The target is a DUF11 domain-containing protein from Nostoc.

Target sequence: MKQIFMAGIGASLLLTTASFMTNFSGVIPWRQFNIAVAQTPQKTQALKLVLAAEKQVLIKESQGRQKVTWQALKEQAVVQPGDILRYTLTGENASDRPLKNLTLNQPIPKGMIYILKSANFTGDAKISYSIDGARSFVKNPTIKVTLPNGKLETKPAPATAYTHIRLQLPLIAAKTTVKLIYQTQVR

Starting minibinder sequence: DPDDELLVEDRMSASGEIDDDEEIRIEITSRLYRKPDGGYRGEVSSTNLPAEEVGSFYLMLIPALA

Here is the predicted structure of the unmutated complex.
């Protein structure tokens, strides 16, 4: 069965629009550069964010052993239910000053299931999660379940309940890059 | 387009401080629409970033995989 996903329709459209707009910034009169300087607050230029995704691909080697590989997803990539995706969120402090007390709330899109314990960060950071649409964040989300005998029991929240990942960083040094890596499965 | 149906809307946010006196605040919103002709349209926007600097990748599950 061949399935065609227009994954990244929005990303493709926006990237195409942005590419065309940036293609000919050089043909725009110097007056627009002046306007852009006045209209581009310096606050947002200090932190640059990039999100990339890879699809897990199993390759059968000549001796029958399977090897896990990761294929980068392009614009308009097609994904199917059951595919395992690895996201890399890169944050660059492009300024010459330290960035302090960064809090980042990354959504897990509807249609994706967070793979429990897959979030990893290199460096000094706290990772927490939301199961309520970013209203609250905790390290180990739980739910209450009513047992057949009517009693309530507290259990770890299922992967399907996760809505957001929160990253808290006390410091990002000037001109350095940090990465959050996590995985999802397509529903 | 007013006839497009919003299927998915997600927001990423980030906040922090440069030095002791300058605040950073970023919000990126990703939206997926279904068009009346059955096709799909996505958009990504930000209140704090120009469009050419938004590096969001949004993957969407298309319904009705047989």
């Amino acid at each position: 069965m061949k399935q065609i996903f227009m994954a990244g329709i929005g990303a493709s459209l926006l990237l195409t629009t942005a590419s065309f707009m940036t293609n000919f910034s050089g043909v725009i009169p110097w007056r627009q550069f002046n306007i852009a300087v006045a209209q581009t607050p310096q606050k947002t230029q200090a932190l640059k964010l990039v999100l990339a995704a890879e699809k897990q691909v199993l390759i059968k080697e000549s001796q029958g052993r399977q090897k896990v590989t990761w294929q980068a997803l392009k614009e308009q990539a097609v994904v199917q239910p059951g595919d395992i995706l690895r996201y890399t969120l890169t944050g660059e402090n492009a300024s010459d000053r330290p960035l302090k007390n960064l809090t980042l709330n990354q959504p897990i899109p509807k249609g994706m299931i967070y793979i429990l314990k897959s979030a990893n960060f290199t460096g000094d950071a706290k990772i927490s999660y939301s199961i309520d649409g970013a209203r609250s964040f905790v390290k180990n989300p739980t739910i209450k379940v009513t047992l057949p005998n009517g009693k309530l029991e507290t259990k770890p929240a299922p992967a399907t309940a996760y809505t957001h990942i929160r990253l808290q960083l006390p410091l990002i040094a000037a001109k350095t890059t940090v990465k959050l890596i996590y995985q999802t499965q397509v529903r | 387009d007013p006839d497009d149906e919003l299927l998915v809307e997600d927001r990423m946010s980030a906040s922090g401080e440069i030095d002791d006196d300058e605040e950073i605040r970023i919000e990126i919103t990703s939206r997926l629409y279904r068009k009346p002709d059955g096709g799909y349209r996505g958009e990504v926007s930000s209140t704090n970033l120009p469009a050419e600097e938004v590096g969001s990748f949004y993957l969407m599950l298309i319904p009705a995989l047989a």

Every structure and binding outcome described here is a computed prediction, not a measurement.

Design 1. The starting binder is the first baseline, the design to beat. Its Ala14, on the first strand, packs against target Leu104, and its helical Leu59 against target Leu73. What does p.Ala14Gln + p.Leu59Val do?

Result: Predicted binding is much weaker, and the baseline stays. No reliable pose emerges, so the new contacts are unknown. Glutamine may be too large and polar beside Leu104, though the shorter valine could also contribute.

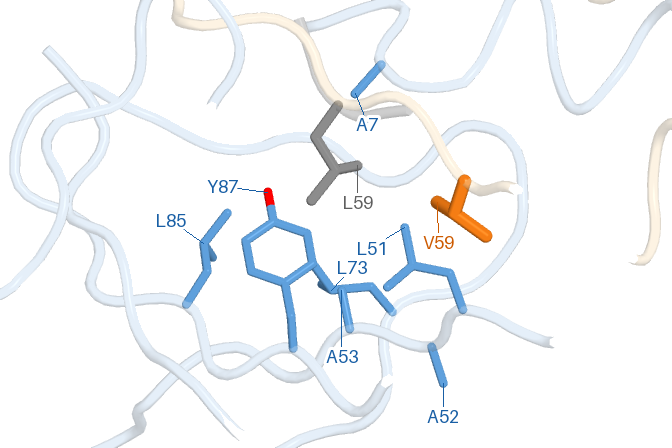
The p.Leu59Val variant is overlaid on the earlier pose near target Leu51, Leu73 and Tyr87, with the old side chain gray, the new one orange and target residues blue. Here and below, any dashes link polar atoms that lie close in one sampled model; the description keeps to bonds found in a majority of the models.

Design 2. Binder Ala14 rests on target Leu104, while Val44, on the third strand, has no steady target contact. How does p.Ala14His + p.Val44Phe fare?

Result: It scores far below the baseline and is dropped. The model cannot place it with confidence. A polar ring may fit poorly where a methyl group sat, but the effect of Phe44 is not separable.

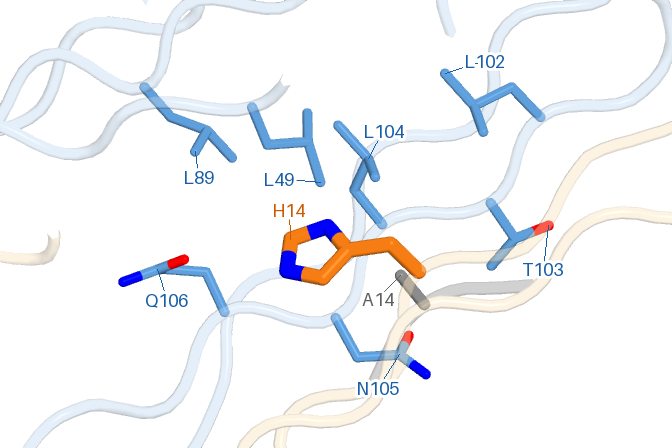
The p.Ala14His replacement is shown with target Leu49, Leu102 and Leu104.

Design 3. Besides Ala14's contact with target Leu104, the binder has a salt bridge from loop residue Asp20 to target Lys100. What follows from p.Ala14Asp + p.Asp20Arg?

Result: The design is predicted to bind much more weakly, again without a dependable pose. Both replacements are plausible causes: one puts a charge by a hydrophobic surface, and the other brings two positive charges together.

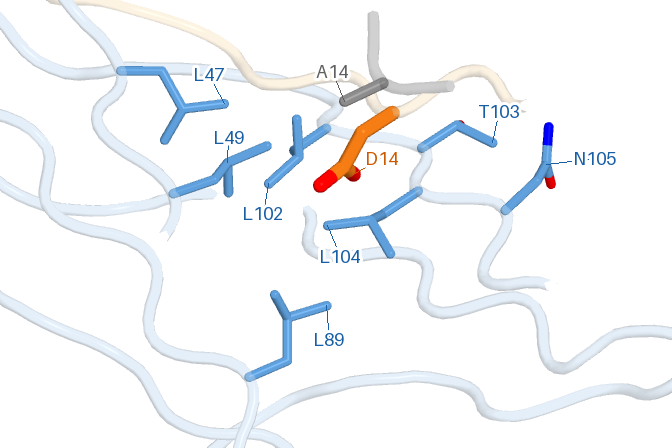
The p.Ala14Asp variant is overlaid on the earlier pose near target Leu47, Leu49 and Leu104.

Design 4. In the binder's helix, Leu59 packs against target Leu73, and Ile62 grazes target Ile4, Phe5 and Met6. What is the effect of p.Leu59Ala + p.Ile62Phe?

Result: Predicted binding is weaker, so neither is kept. The binder docks differently, with Ala59 against target Glu75 and Phe62 against target Pro109. Shortening the leucine may remove a hydrophobic anchor that the new ring cannot replace.

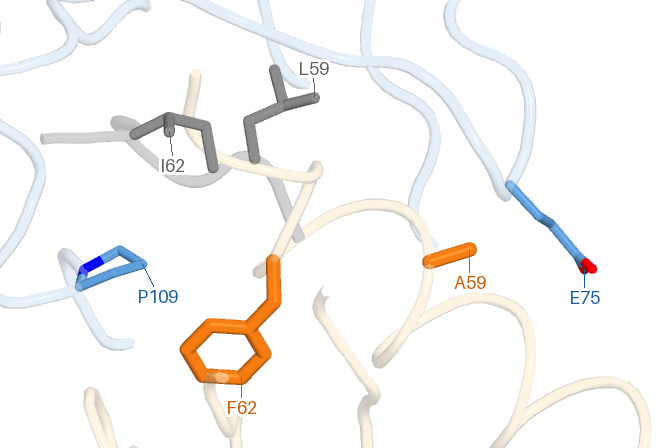
The p.Leu59Ala + p.Ile62Phe replacements appear with target Glu75 and Pro109, the old binder overlaid on the new pose.

Design 5. Binder Glu17, on the first strand, makes a backbone hydrogen bond with target Lys100, while helical Leu65 has no steady partner. Where does p.Glu17Asp + p.Leu65Asp rank?

Result: It scores about level with the baseline, which stays. The pose shifts, but Asp17 keeps the bond and Asp65 finds no lasting contact. A bond between backbones probably tolerates a shorter side chain.

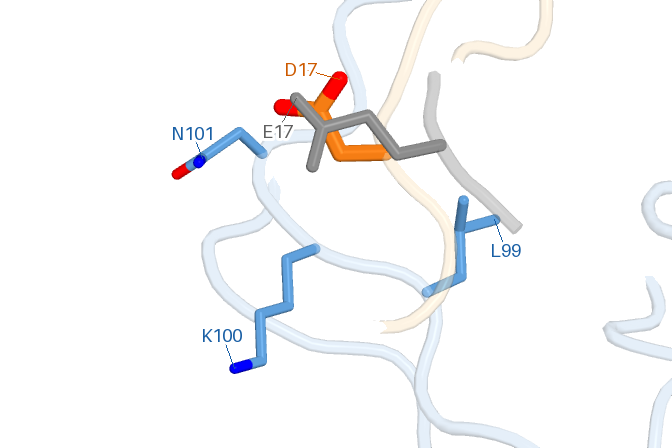
The p.Glu17Asp replacement is shown with target Leu99, Lys100 and Asn101.

Design 6. The binder's helical Met60 brushes target Phe5, Met6, Ile9 and Val79, and Leu65 has no regular contact. What happens with p.Met60Arg + p.Leu65Lys?

Result: This design scores below the baseline and is set aside. In a shifted pose, Arg60 lies against target Gln76 and Lys65 remains unengaged. A charge may suit methionine's nonpolar neighbors poorly.

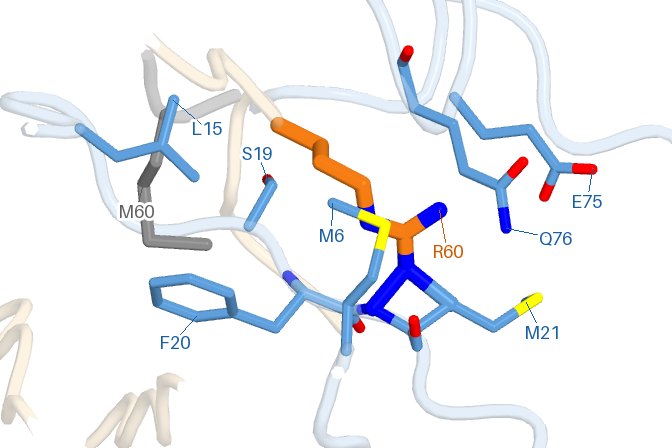
The p.Met60Arg replacement appears with target Met6, Glu75 and Gln76, the old binder overlaid on the new pose.

Design 7. Binder Gly42, on the third strand, only skims target Ile9, and helical Ala51 has no stable contact. What comes of p.Gly42His + p.Ala51Asp?

Result: Predicted binding is essentially unchanged, and so is the baseline. The pose moves, and neither new residue holds a target contact, which may explain why both are tolerated.

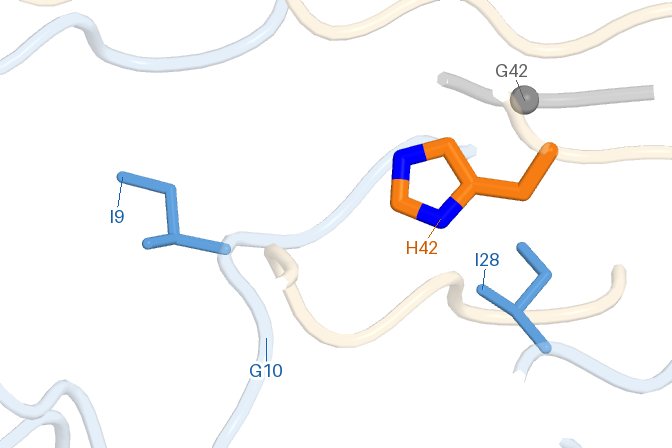
The p.Gly42His replacement is shown with target Ile9, Gly10 and Ile28.

Design 8. Binder Asp19, on the first strand, packs against target Arg97 and shares a backbone hydrogen bond with target Pro98. Ile24, on the second strand, touches target Leu99. How does p.Asp19Leu + p.Ile24Tyr compare?

Result: It is predicted to bind more weakly and is not kept. Tyr24 reaches target Leu47, Leu99 and Leu102, and Leu19 still touches Arg97. However, the pose shifts, the Pro98 bond disappears and binder Glu22 loses its salt bridge to Arg97. These polar losses may outweigh the extra packing.

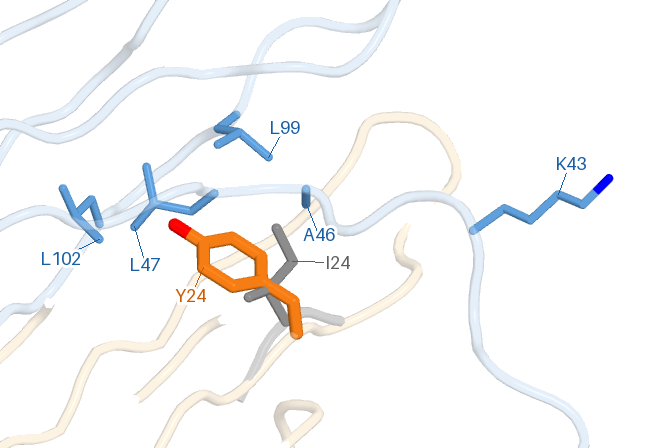
The p.Ile24Tyr replacement is shown with target Leu47, Leu99 and Leu102.

Design 9. In the binder's helix, Ala51 has no steady partner, while Phe57 packs against target Ala53, Leu73 and Lys74. What does p.Ala51Gly + p.Phe57Tyr do?

Result: It roughly ties with the baseline, which stands. In a shifted pose, Gly51 grazes target Lys43, and Tyr57 meets target Leu51 and Leu89 and hydrogen bonds to target Gln106. Binder Glu53 and Ile62 also gain bonds to the target's backbone. The new contacts seem merely to compensate for the old.

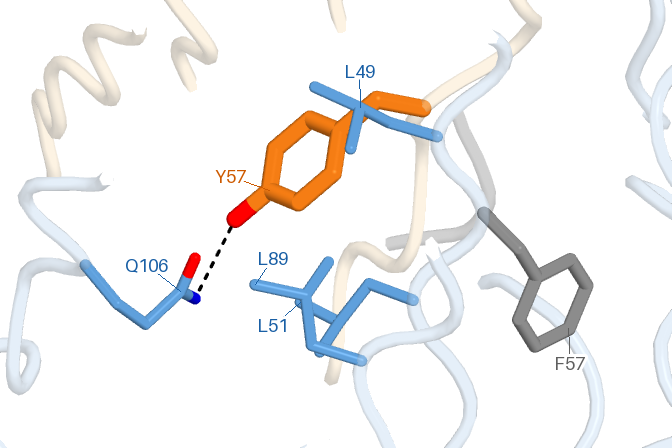
The p.Phe57Tyr replacement appears with target Leu51, Leu89 and Gln106, the old binder overlaid on the new pose.

Design 10. Neither Ser45 nor Ser46, on the binder's third strand, touches the target consistently. What is the outcome of p.Ser45Thr + p.Ser46Ala?

Result: Predicted binding is stronger, and this becomes the baseline. Thr45 grazes target Ala38, while Ala46 pairs its backbone with target Ala38 and Thr40. As the pose shifts, binder Glu53 and Ser56 bond to the backbones of target Leu49 and Leu51, respectively, and Ala14 loosens from target Leu104. Threonine favors strands and may help organize this edge, but neither replacement is tested alone.

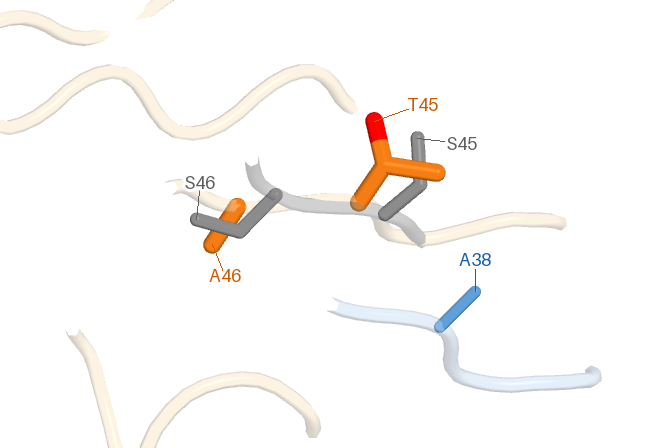
The p.Ser45Thr + p.Ser46Ala replacements are shown with target Ala38.

Design 11. Binder Ile18, on the first strand, packs against target Ala46, Arg97 and Leu99, while Ile28, on the second, has no steady contact. How does p.Ile18Val + p.Ile28Val fare?

Result: It scores about the same, and the baseline holds. Val18 gives up target Ala46 but keeps the other two partners, and Val28 stays uninvolved. The smaller branched side chain apparently preserves the packing that matters.

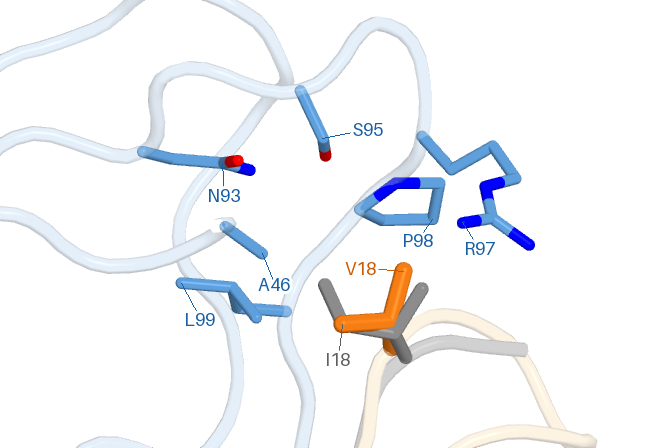
The p.Ile18Val replacement is shown with target Ala46, Arg97 and Leu99.

Design 12. In the loop before the helix, binder Leu49 packs against the target's own Leu49, and binder Pro50 against target Gln45. What follows from p.Leu49Arg + p.Pro50Thr?

Result: Predicted binding is far weaker, and the pair is discarded. Neither new residue holds a contact, the pose shifts, and the hydrogen bonds from binder Glu53 and Ser56 vanish. Leucine's fit and proline's rigidity may together position the helix.

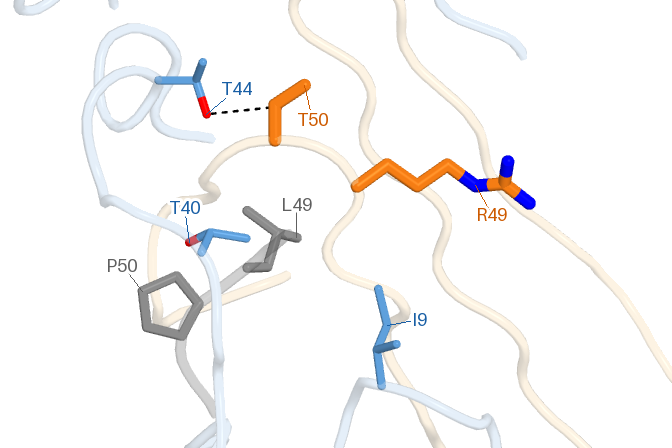
The p.Leu49Arg + p.Pro50Thr replacements appear with target Ile9, Thr40 and Thr44, the old binder overlaid on the new pose.

Design 13. Binder Ala46 makes backbone bonds with target Ala38 and Thr40, and helical Gly55 brushes target Val37. Where does p.Ala46Ser + p.Gly55Pro rank?

Result: It is predicted to bind about as tightly as the baseline, which remains. Ser46 only skims target Ala38, Gln39 and Thr40, while Pro55 packs against Val37. That packing may offset the lost bonds, or Ala46 may not be essential to the earlier gain.

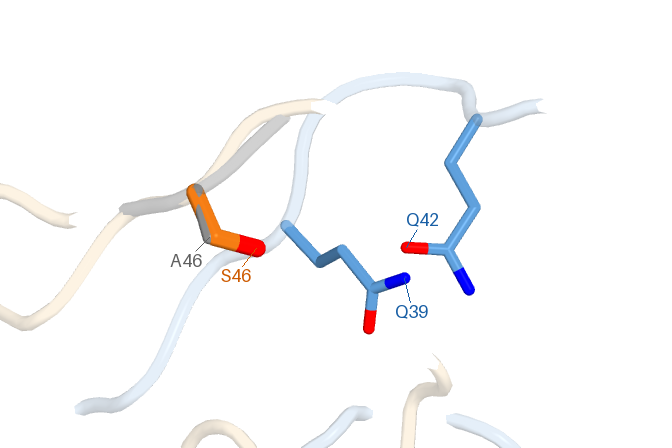
The p.Ala46Ser replacement is shown with target Gln39 and Gln42.

Design 14. Binder Ala14 now lightly touches target Leu47, Leu49, Thr103 and Leu104. Helical Glu53 packs against target Lys48 and Val50 and bonds to the backbone of target Leu49. What does p.Ala14Gly + p.Glu53Asp do?

Result: It scores far below the baseline and is dropped. In a different pose, Gly14 has no steady contact and Asp53 just grazes target Lys100 and Asn101. Glycine may loosen the strand, and aspartate may be too short to keep glutamate's bond.

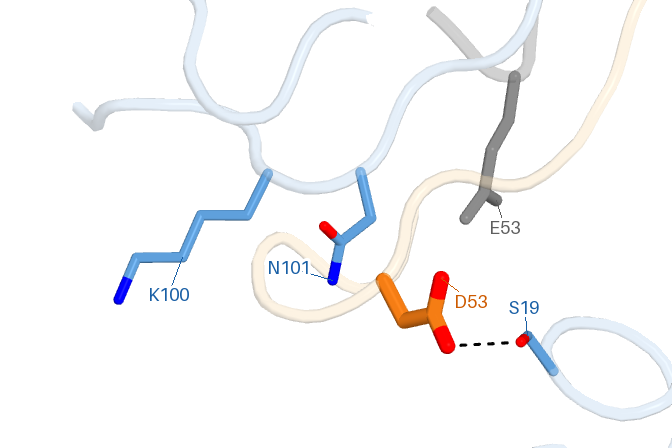
The p.Glu53Asp replacement appears with target Ser19, Lys100 and Asn101, the old binder overlaid on the new pose.

Design 15. Binder Glu17 pairs its backbone with target Lys100, and binder Leu49 rests on target Leu49. What happens with p.Glu17Gln + p.Leu49Phe?

Result: The design is predicted to bind more weakly, so the baseline stays. Gln17 retains the bond, but Phe49 has no lasting contact, and in the shifted pose binder Ile18 leaves target Leu99. Since arginine also loses contact at binder position 49, leucine's shape may matter, although Gln17's missing charge could contribute.

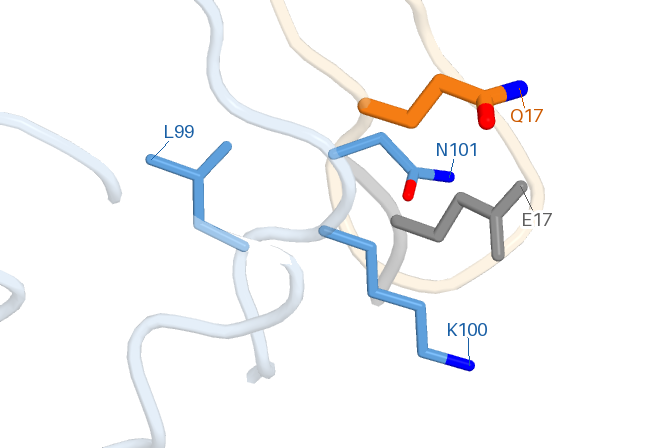
The p.Glu17Gln replacement is shown with target Leu99, Lys100 and Asn101.

Design 16. Binder Gly16, on the first strand, skims the target from Leu99 to Leu102, and helical Val54 packs against target Val37. How does p.Gly16Ala + p.Val54Ala compare?

Result: It scores above the baseline and takes its place. Ala16 packs against target Leu102, while Ala54 only brushes Val37. Binder Glu17 gains a hydrogen bond to target Asn101 and Met12 reaches target Leu104, though Glu22 loses its salt bridge to target Arg97. The added methyl may fill a gap and steady the strand, but Ala54 could share the credit.

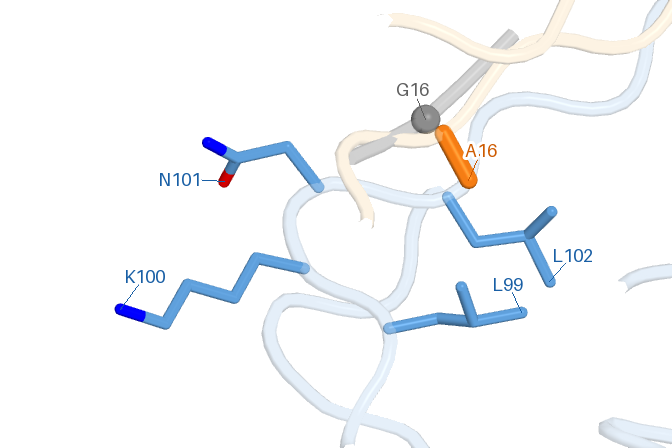
The p.Gly16Ala replacement is shown with target Leu99, Lys100, Asn101 and Leu102.

Design 17. Binder Ala14 grazes target Leu47, Leu49, Thr103 and Leu104, and Phe57 now packs against target Leu49, Val50, Leu51 and Leu89. What comes of p.Ala14Glu + p.Phe57Tyr?

Result: Predicted binding is weaker, and neither is kept. The binder docks differently: Glu14 has no steady contact, and Tyr57 pairs with target Thr103 and Asn105, the first strand's former partners. Tyr57 was tolerated on an earlier baseline, so the charge at position 14 is the likelier cause.

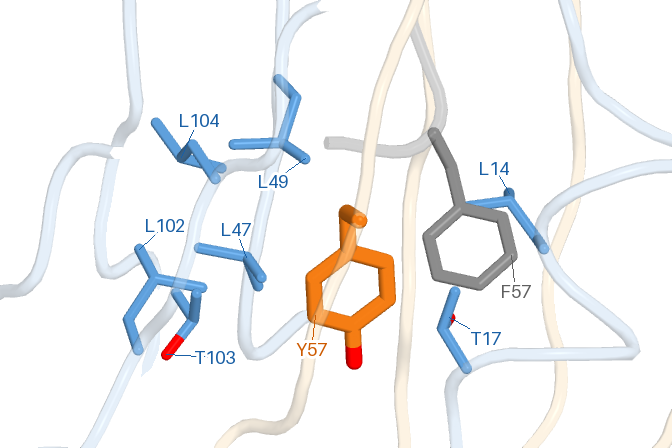
The p.Phe57Tyr replacement appears with target Leu47, Leu49, Leu102 and Thr103, the old binder overlaid on the new pose.

Design 18. Binder Arg11, on the first strand, brushes target Asn105, Pro107 and His164, and Leu65 now packs against target Phe33. What is the effect of p.Arg11Tyr + p.Leu65Ile?

Result: It scores on a par with the baseline, which is retained. The pose shifts, Tyr11's backbone bonds to His164, and Ile65 meets target Pro81 and Val186. Binder Met12 loses target Leu89, Leu104 and Gln106, so gains and losses may cancel.

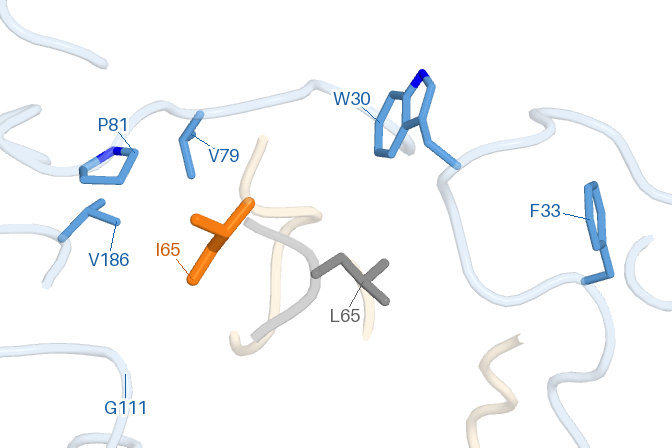
The p.Leu65Ile replacement is shown with target Phe33, Pro81 and Val186.

The best overall is design 16, carrying p.Gly16Ala + p.Ser45Thr + p.Ser46Ala + p.Val54Ala. It has a confidently modelled interface and is predicted to bind much more tightly than the start.

Final sequence: DPDDELLVEDRMSASAEIDDDEEIRIEITSRLYRKPDGGYRGEVTATNLPAEEAGSFYLMLIPALA

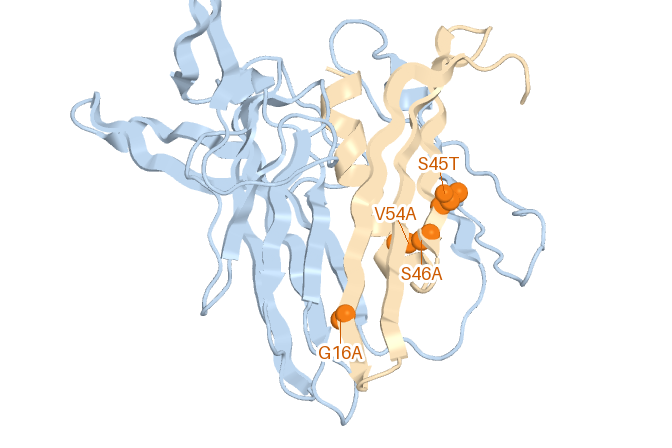
The final complex shows the target in pale blue and the binder in pale orange, with side chains that differ from the start as orange spheres.

What does this target want from a binder? The predictions favor backbone pairing along two edges: binder Ser13, Ser15 and Glu17 with target Asn105, Thr103 and Lys100, and binder Gly42, Val44 and Ala46 with the target stretch from Asn34 to Thr40. Along the first strand, they favor nonpolar side chains: methionine at 12, small alanines at 14 and 16, and isoleucine or valine at 18. Acidic binder residues at 19 and 20 complement target Arg97 and Lys100.

The favored binder also keeps Leu49 and Pro50 in the loop, Glu53 reaching the target's backbone, and hydrophobic Phe57, Leu59 and Met60 around target Leu51. The predictions argue against glycine or larger polar residues at binder position 14, arginine or phenylalanine at 49, shorter side chains at 53 or 59, and positive charge at 20 or 60. Because every design changes two residues, these preferences for individual positions remain inferences.